Target, an AsnC/Lrp ligand binding domain-containing transcription regulator from Lentisphaerota: MVTAIVLINVHRPKLKDVTENVMKIKGVSELYTIAGEYDLAAIVRVKDSKQLSDIIVDKMPHHIDGITHTKTLIALDVESKIDLAKAFKIK

Starting design, a 69-residue helical minibinder: SGEREIRELAAVFARQYRRAIRYRAITPEKRRVAAAGLRLARAAIRNRDLQLLTNTILEFAEEMGLGDQ

Modelled complex:
Amino acid sequence: MVTAIVLINVHRPKLKDVTENVMKIKGVSELYTIAGEYDLAAIVRVKDSKQLSDIIVDKMPHHIDGITHTKTLIALDVESKIDLAKAFKIK
Amino acid sequence: SGEREIRELAAVFARQYRRAIRYRAITPEKRRVAAAGLRLARAAIRNRDLQLLTNTILEFAEEMGLGDQ
Repeated sequence: MVTAIVLINVHRPKLKDVTENVMKIKGVSELYTIAGEYDLAAIVRVKDSKQLSDIIVDKMPHHIDGITHTKTLIALDVESKIDLAKAFKIK
Repeated sequence: SGEREIRELAAVFARQYRRAIRYRAITPEKRRVAAAGLRLARAAIRNRDLQLLTNTILEFAEEMGLGDQ
């Protein structure tokens, strides 16, 4: 399982269309409109890094008109200073 | 260089947290998860720890069931 946050900048008149089309991508579980340098943040959960690359390199730029820029933040275990499962007291 | 990303992810967590509480932070268990998520996010923002904030956002979404709609 690979999880990431994809920050998305959008040509403003296309925001509604981009929002709807990003939510149709398999692996996108949540999408937030944010106020900042980016317009949207997508929560992406996929099987492996190949599937993540397919979304970022192929589906988003080629199948969704109006996306101007993306930045991907991948969850990494290597630099985690806190065991999140213990911090949440759930697992 | 992480300053911009920290601000963007802080906005993401704020929206996520608001959704989680409004939707139904009804059980004591979910309330504890929400409080833990907020503490971790604040600490990550304060320390400019982009990786911790990224991981907190992703784990919080799972633990609160936000992706299940």

The site centred on the target's strands, where nonpolar Ile5, Leu7, Ile43 and Leu73 lay alongside Tyr32 and the charged Glu30, Arg45 and Lys71. Loops contributed Ile34, Glu37, Tyr38, Ala75 and Leu76, and a helical stretch supplied Leu84 and Phe88. All structures and binding outcomes here were computed, not measured.

## Mutant 1: Q16I

Gln16, on binder helix 1, had no assignable contacts, because the starting design could not be placed reliably. With isoleucine the modelled interaction became much stronger, and this mutant became the baseline. Ile16 rested against target Tyr32. Nonpolar contact with the ring may have helped in this background, though it does not establish what glutamine lacked.

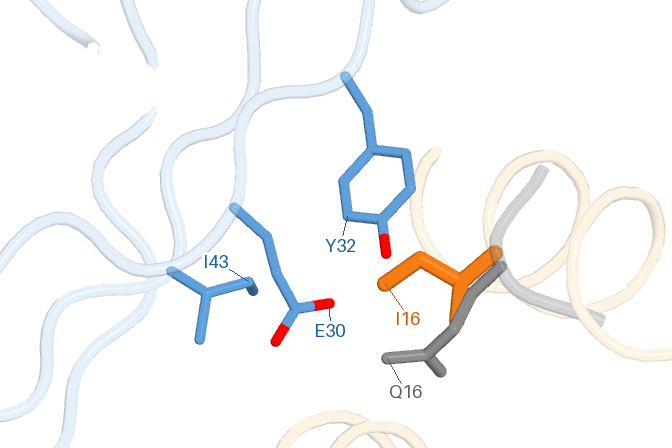
Q16I near target Glu30, Tyr32 and Ile43, with the old side chain gray, the new one orange and target residues blue. Here and below, any dashes link polar atoms that lie close in one sampled model; a bond that most other predictions lack is treated as absent in the text.

## Mutant 2: E5Y+G67Y

Glu5 on helix 1 formed a salt bridge with target Lys71, while the binder's loop residue Gly67 grazed target Ser29 and Glu30. The predicted effect of the two tyrosines was strongly negative. No reliable pose remained; the lost charge or the bulk at either position could have been responsible.

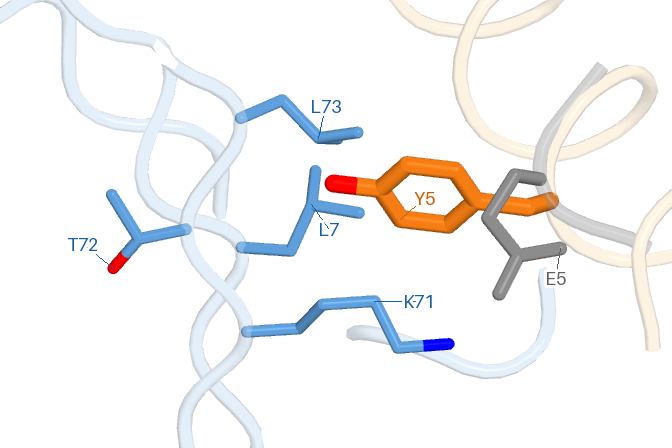
E5Y overlaid on the earlier pose, with target Leu7, Lys71 and Leu73.

## Mutant 3: R15Q

Arg15 on helix 1 lay against target Tyr32 and Ile34 and hydrogen-bonded to the backbone of Thr33. Glutamine strengthened the modelled interaction and was kept. It made the same contacts, so they do not explain the gain, but the positive charge appeared dispensable.

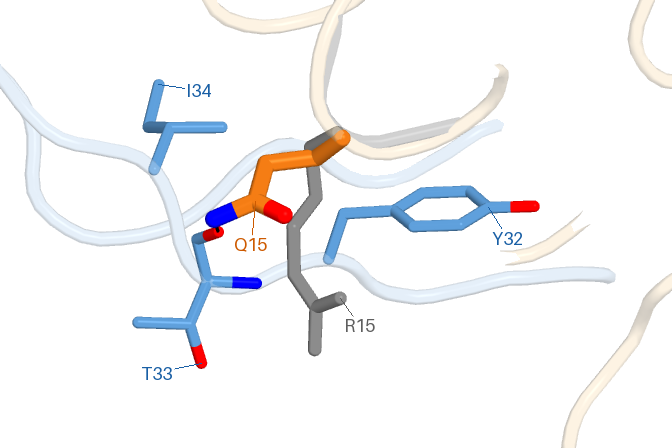
R15Q beside target Tyr32, Thr33 and Ile34.

## Mutant 4: T54I+A61Y

On binder helix 3, Thr54 sat against target Leu73, and Ala61 just reached target Glu30 and Arg45. Together the changes made the modelled interaction much weaker.

Ile54 added target Ile74, and Tyr61 pressed against target Glu30, Ile43 and Arg45. Polar contacts appeared elsewhere, but binder Leu50 and Leu58 lost target Leu73 and Ile43, respectively. The extra bulk may have disturbed the seating of the helix, although neither change was tested alone.

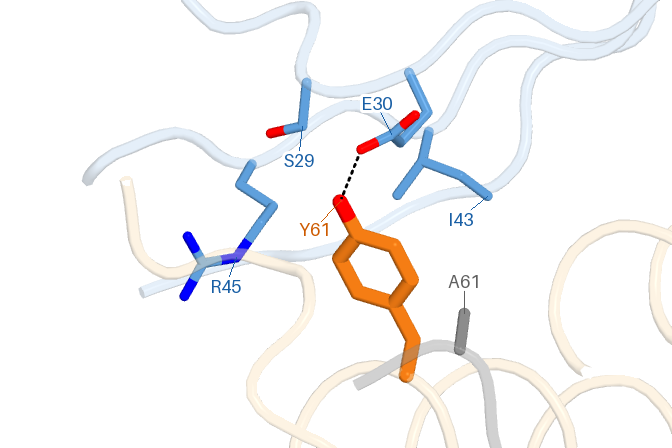
A61Y among target Ser29, Glu30, Ile43 and Arg45.

## Mutant 5: T56I

Thr56 on helix 3 made only glancing contact with target Leu84 and Phe88. The predicted effect of isoleucine was neutral, so threonine stayed. Ile56 settled against target Leu84, a contact perhaps too peripheral to matter.

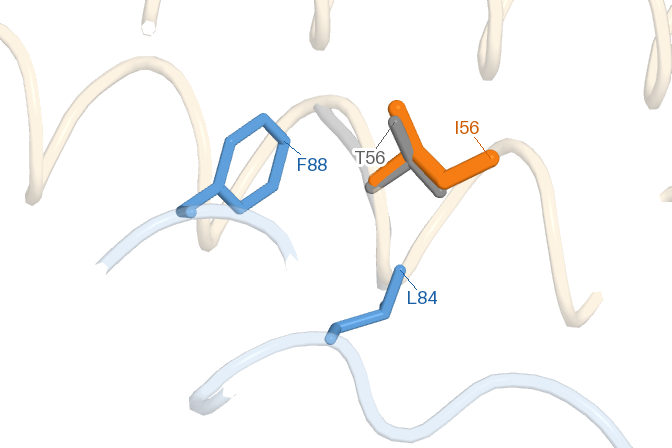
T56I near target Leu84 and Phe88.

## Mutant 6: E8L

Glu8 on helix 1 touched target Leu7 and Tyr38, close to the like charge of target Glu37. Leucine left the modelled interaction essentially unchanged and was not retained. It preserved the packing, while binder Arg19 gained a hydrogen bond to the backbone of target Leu31. Any relief from repulsion was apparently small or offset.

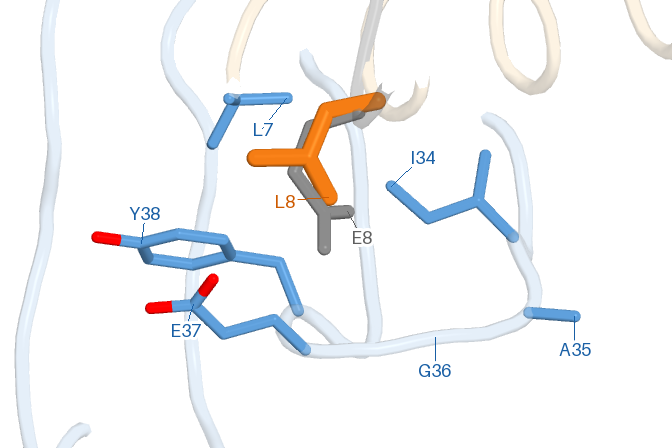
E8L with target Leu7, Ile34, Glu37 and Tyr38.

## Mutant 7: F60D

Phe60 on helix 3 leaned on target Phe88. Aspartate had a large negative predicted effect, and the binder could no longer be placed with confidence. A short, charged group probably could replace neither the aromatic contact nor any support the ring gave the binder's own fold.

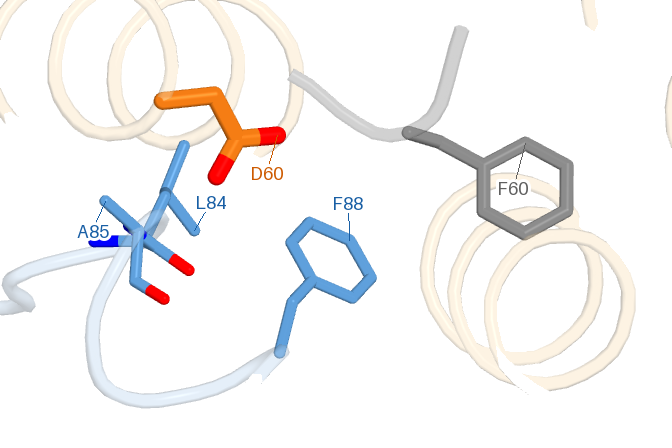
F60D overlaid on the earlier pose, with target Leu84, Ala85 and Phe88.

## Mutant 8: Q51M

Gln51 on helix 3 hydrogen-bonded to the backbone of target Ile74 and contacted Leu76. The modelled interaction weakened with methionine. Met51 only brushed target Asp77, and binder Asn55 lost contact with target Ala75. Methionine has similar reach but no amide, so the missing hydrogen bond was the likely cost.

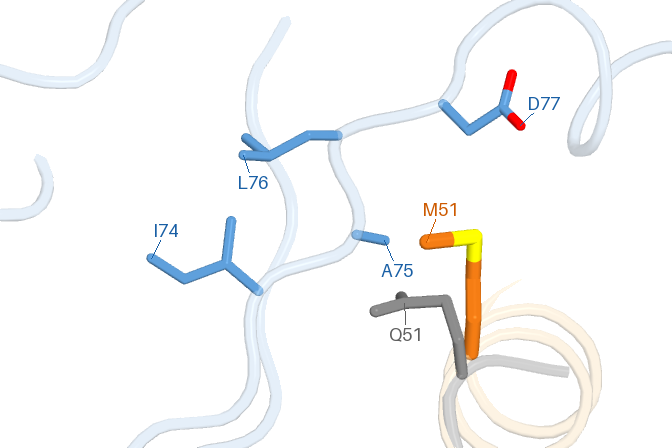
Q51M beside target Ile74, Ala75, Leu76 and Asp77.

## Mutant 9: A61S

Binder Ala61, in marginal contact with target Glu30 and Arg45, became serine. The predicted effect was positive, and the change joined Q16I and R15Q in the baseline. Ser61 hydrogen-bonded to target Glu30, suggesting that a hydroxyl suited this charged patch while adding little bulk.

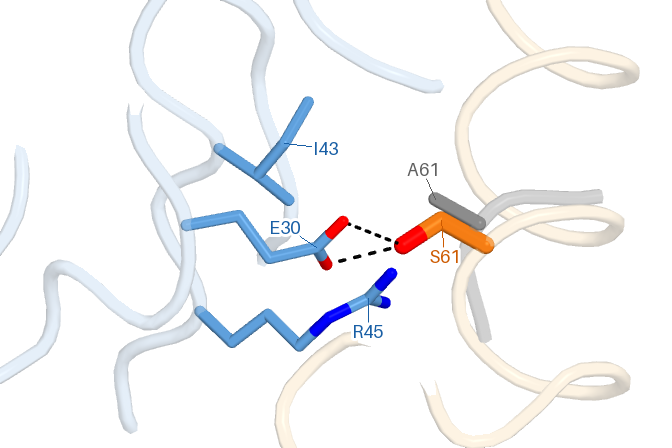
A61S with target Glu30, Ile43 and Arg45.

## Mutant 10: Q51V+G67F

Binder Gln51 engaged the target's Ile74 backbone and Leu76, while binder Gly67 skimmed target Ser29 and Glu30. This pair greatly weakened the modelled interaction. Val51 scarcely reached target Val78, and Phe67 lay against target Ser29 and Arg45. Losing the amide plausibly hurt again, but replacing a flexible loop glycine may also have contributed.

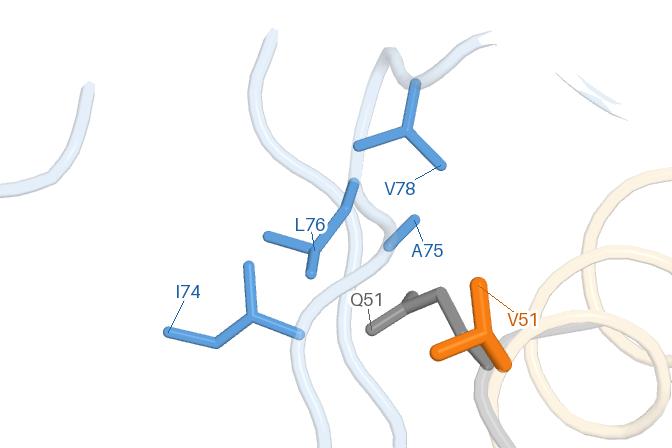
Q51V near target Ile74, Ala75, Leu76 and Val78.

## Mutant 11: I57S

Ile57 on helix 3 was seated against target Ile5. For serine the predicted effect was strongly negative, with no dependable pose. A small polar group probably left a gap in the nonpolar centre of the interface.

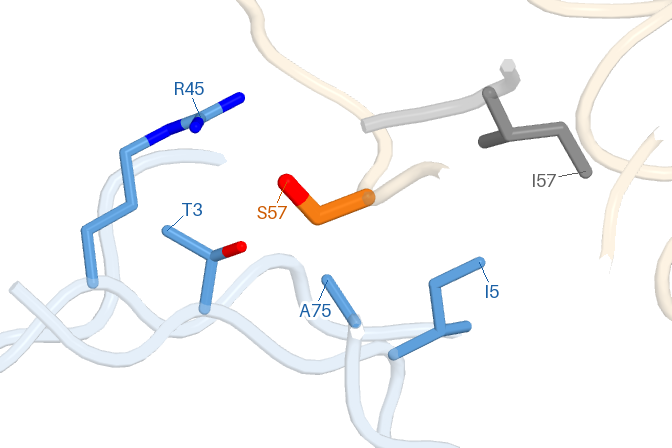
I57S overlaid on the earlier pose, with target Thr3, Ile5, Arg45 and Ala75.

## Mutant 12: V12K

Val12 on helix 1 nestled against target Ile34 and Ala41. Lysine made the modelled interaction far weaker and left the binder's placement uncertain. A long, charged side chain was presumably hard to accommodate on this nonpolar surface.

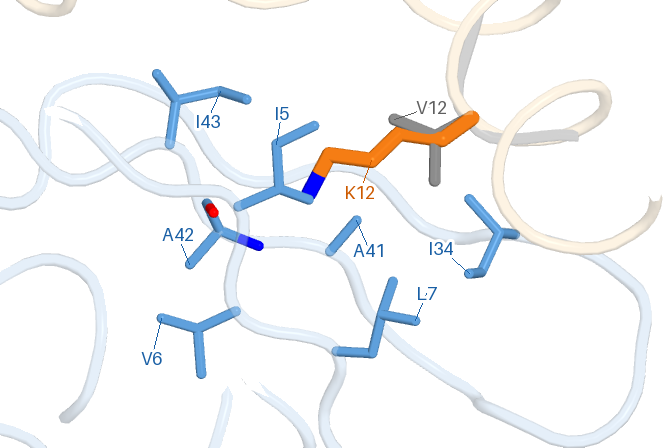
V12K overlaid on the earlier pose, with target Ile5, Leu7, Ile34, Ala41 and Ile43.

## Mutant 13: E8A+I16Q

In this baseline, binder Glu8 touched target Leu7 and Tyr38, lay near Glu37 and formed a salt bridge with Lys71. Binder Ile16 contacted target Tyr32. The modelled interaction grew stronger, and both changes were carried forward, returning position 16 to its starting residue.

Ala8 and Gln16 kept their predecessors' packing partners. Binder Glu5 traded its salt bridge with target Lys71 for packing against Leu7 and Tyr38 and a hydrogen bond to Tyr38, while binder Val12 lost target Ile34 and Ala41. A small, neutral residue at position 8 may have let helix 1 settle differently, but neither change can be credited alone. Isoleucine at 16 was evidently not essential here.

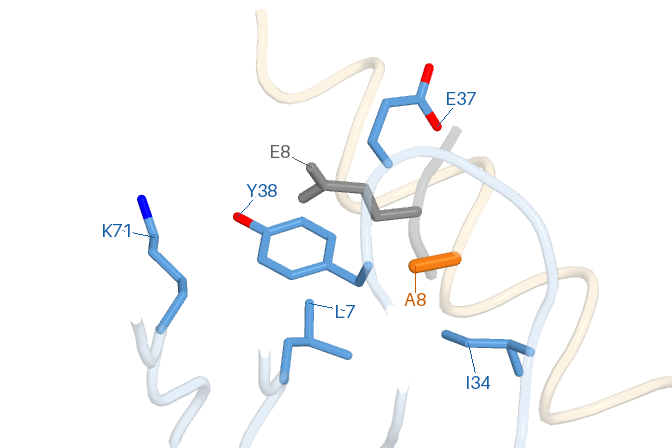
E8A among target Leu7, Ile34, Glu37, Tyr38 and Lys71.

## Mutant 14: N55Q

Asn55 on helix 3 hydrogen-bonded to the backbone of target Leu76 and touched Leu84. Glutamine had no appreciable predicted effect, and the baseline stood. The hydrogen bond survived, which may explain why losing the Leu84 contact, and that between binder Glu5 and target Leu73, was tolerated.

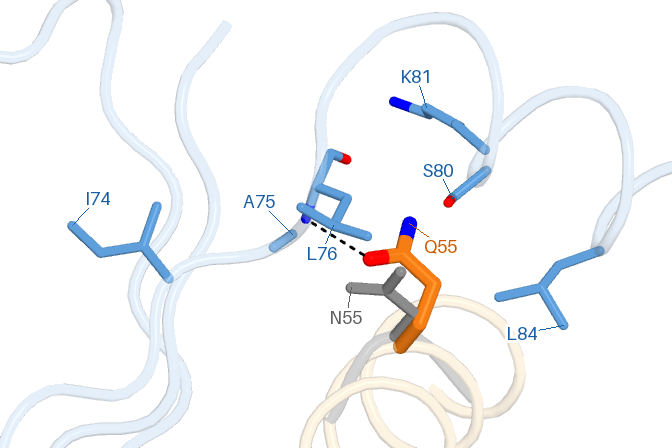
N55Q near target Ala75, Leu76, Ser80 and Leu84.

## Mutant 15: I57V+L58V

Binder Ile57 contacted target Ile5. Its neighbour Leu58 covered target Thr3, Ala4, Ile5, Ile43 and Ala75, with its backbone hydrogen-bonded to Arg45. The modelled interaction held about level with two valines, which were not kept.

Val57 still met target Ile5, and Val58 retained target Thr3, Ile5 and Ala75, although binder Arg19 lost its salt bridge to target Glu30. Smaller side chains seemed acceptable when they stayed nonpolar.

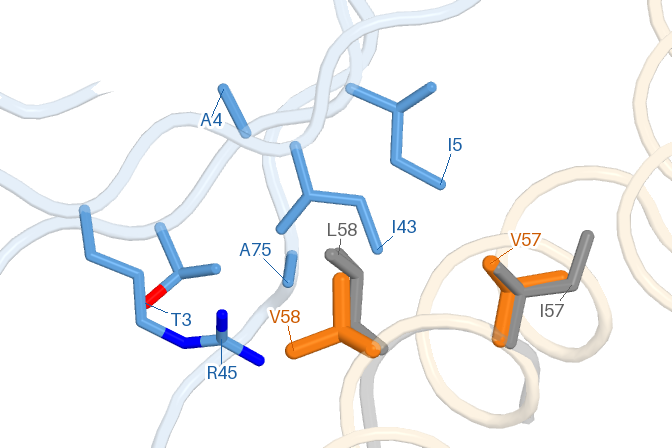
I57V+L58V with target Thr3, Ala4, Ile5, Ile43, Arg45 and Ala75.

## Mutant 16: L52W

Leu52 on helix 3 lightly touched target Leu84. The predicted effect of tryptophan was negligible, so leucine remained. Trp52 found no lasting partner, suggesting a position outside the main interface. Elsewhere, binder Arg19 gained packing with target Tyr32, and binder Glu59 lost target Leu84.

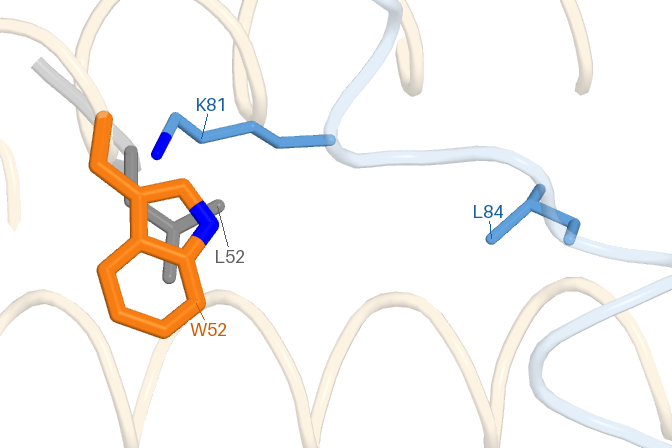
L52W near target Lys81 and Leu84.

## Mutant 17: E63I

Glu63 on helix 3 had no persistent contact with the target. Isoleucine left the modelled interaction much as it was and was not adopted. Ile63 reached target Phe88 and Ile90, while binder Glu5 lost target Leu73. Extra packing at this edge apparently brought little net benefit.

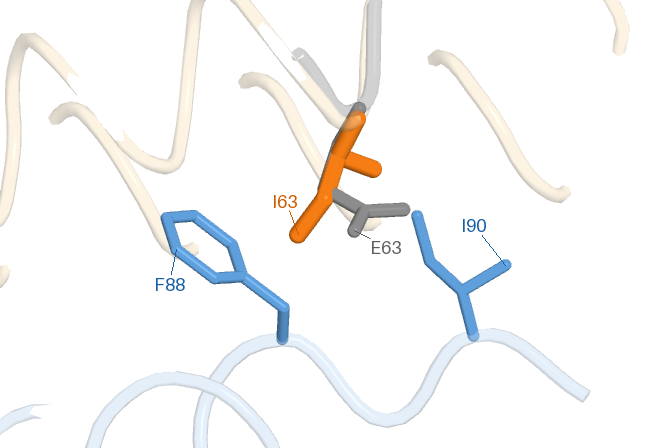
E63I beside target Phe88 and Ile90.

## The final design and what the target wants

The best design overall was mutant 13: SGEREIRALAAVFAQQYRRAIRYRAITPEKRRVAAAGLRLARAAIRNRDLQLLTNTILEFSEEMGLGDQ

It differed from the start by E8A+R15Q+A61S, and had a much stronger modelled interaction and a confidently predicted interface.

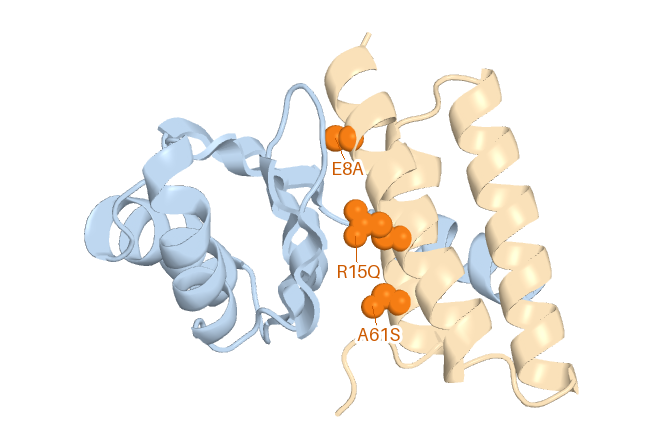
The whole final complex, with the target pale blue, the binder pale orange and side chains that differ from the start as orange spheres.

The predictions favored a nonpolar centre, with binder positions 57 and 58 covering target Ile5 and its neighbours, a compact hydrophobic residue at 12, and binder Phe60 against target Phe88. Around it they favored well-placed polar groups: binder Gln51 for the backbone of target Ile74, an amide at 55 for that of target Leu76, glutamine over arginine at 15 for that of target Thr33, and serine at 61 for target Glu30 and Arg45. Binder Ala8 and Gln16 did well together, with binder Glu5 hydrogen-bonding to target Tyr38.

The predictions disfavored lysine at binder position 12, aspartate at 60, serine at 57 and loss of the amide at 51. Pairs of changes that put aromatic rings at 5, 61 or 67 also fared poorly, while larger or more hydrophobic side chains at 52, 56 and 63 offered no predicted gain.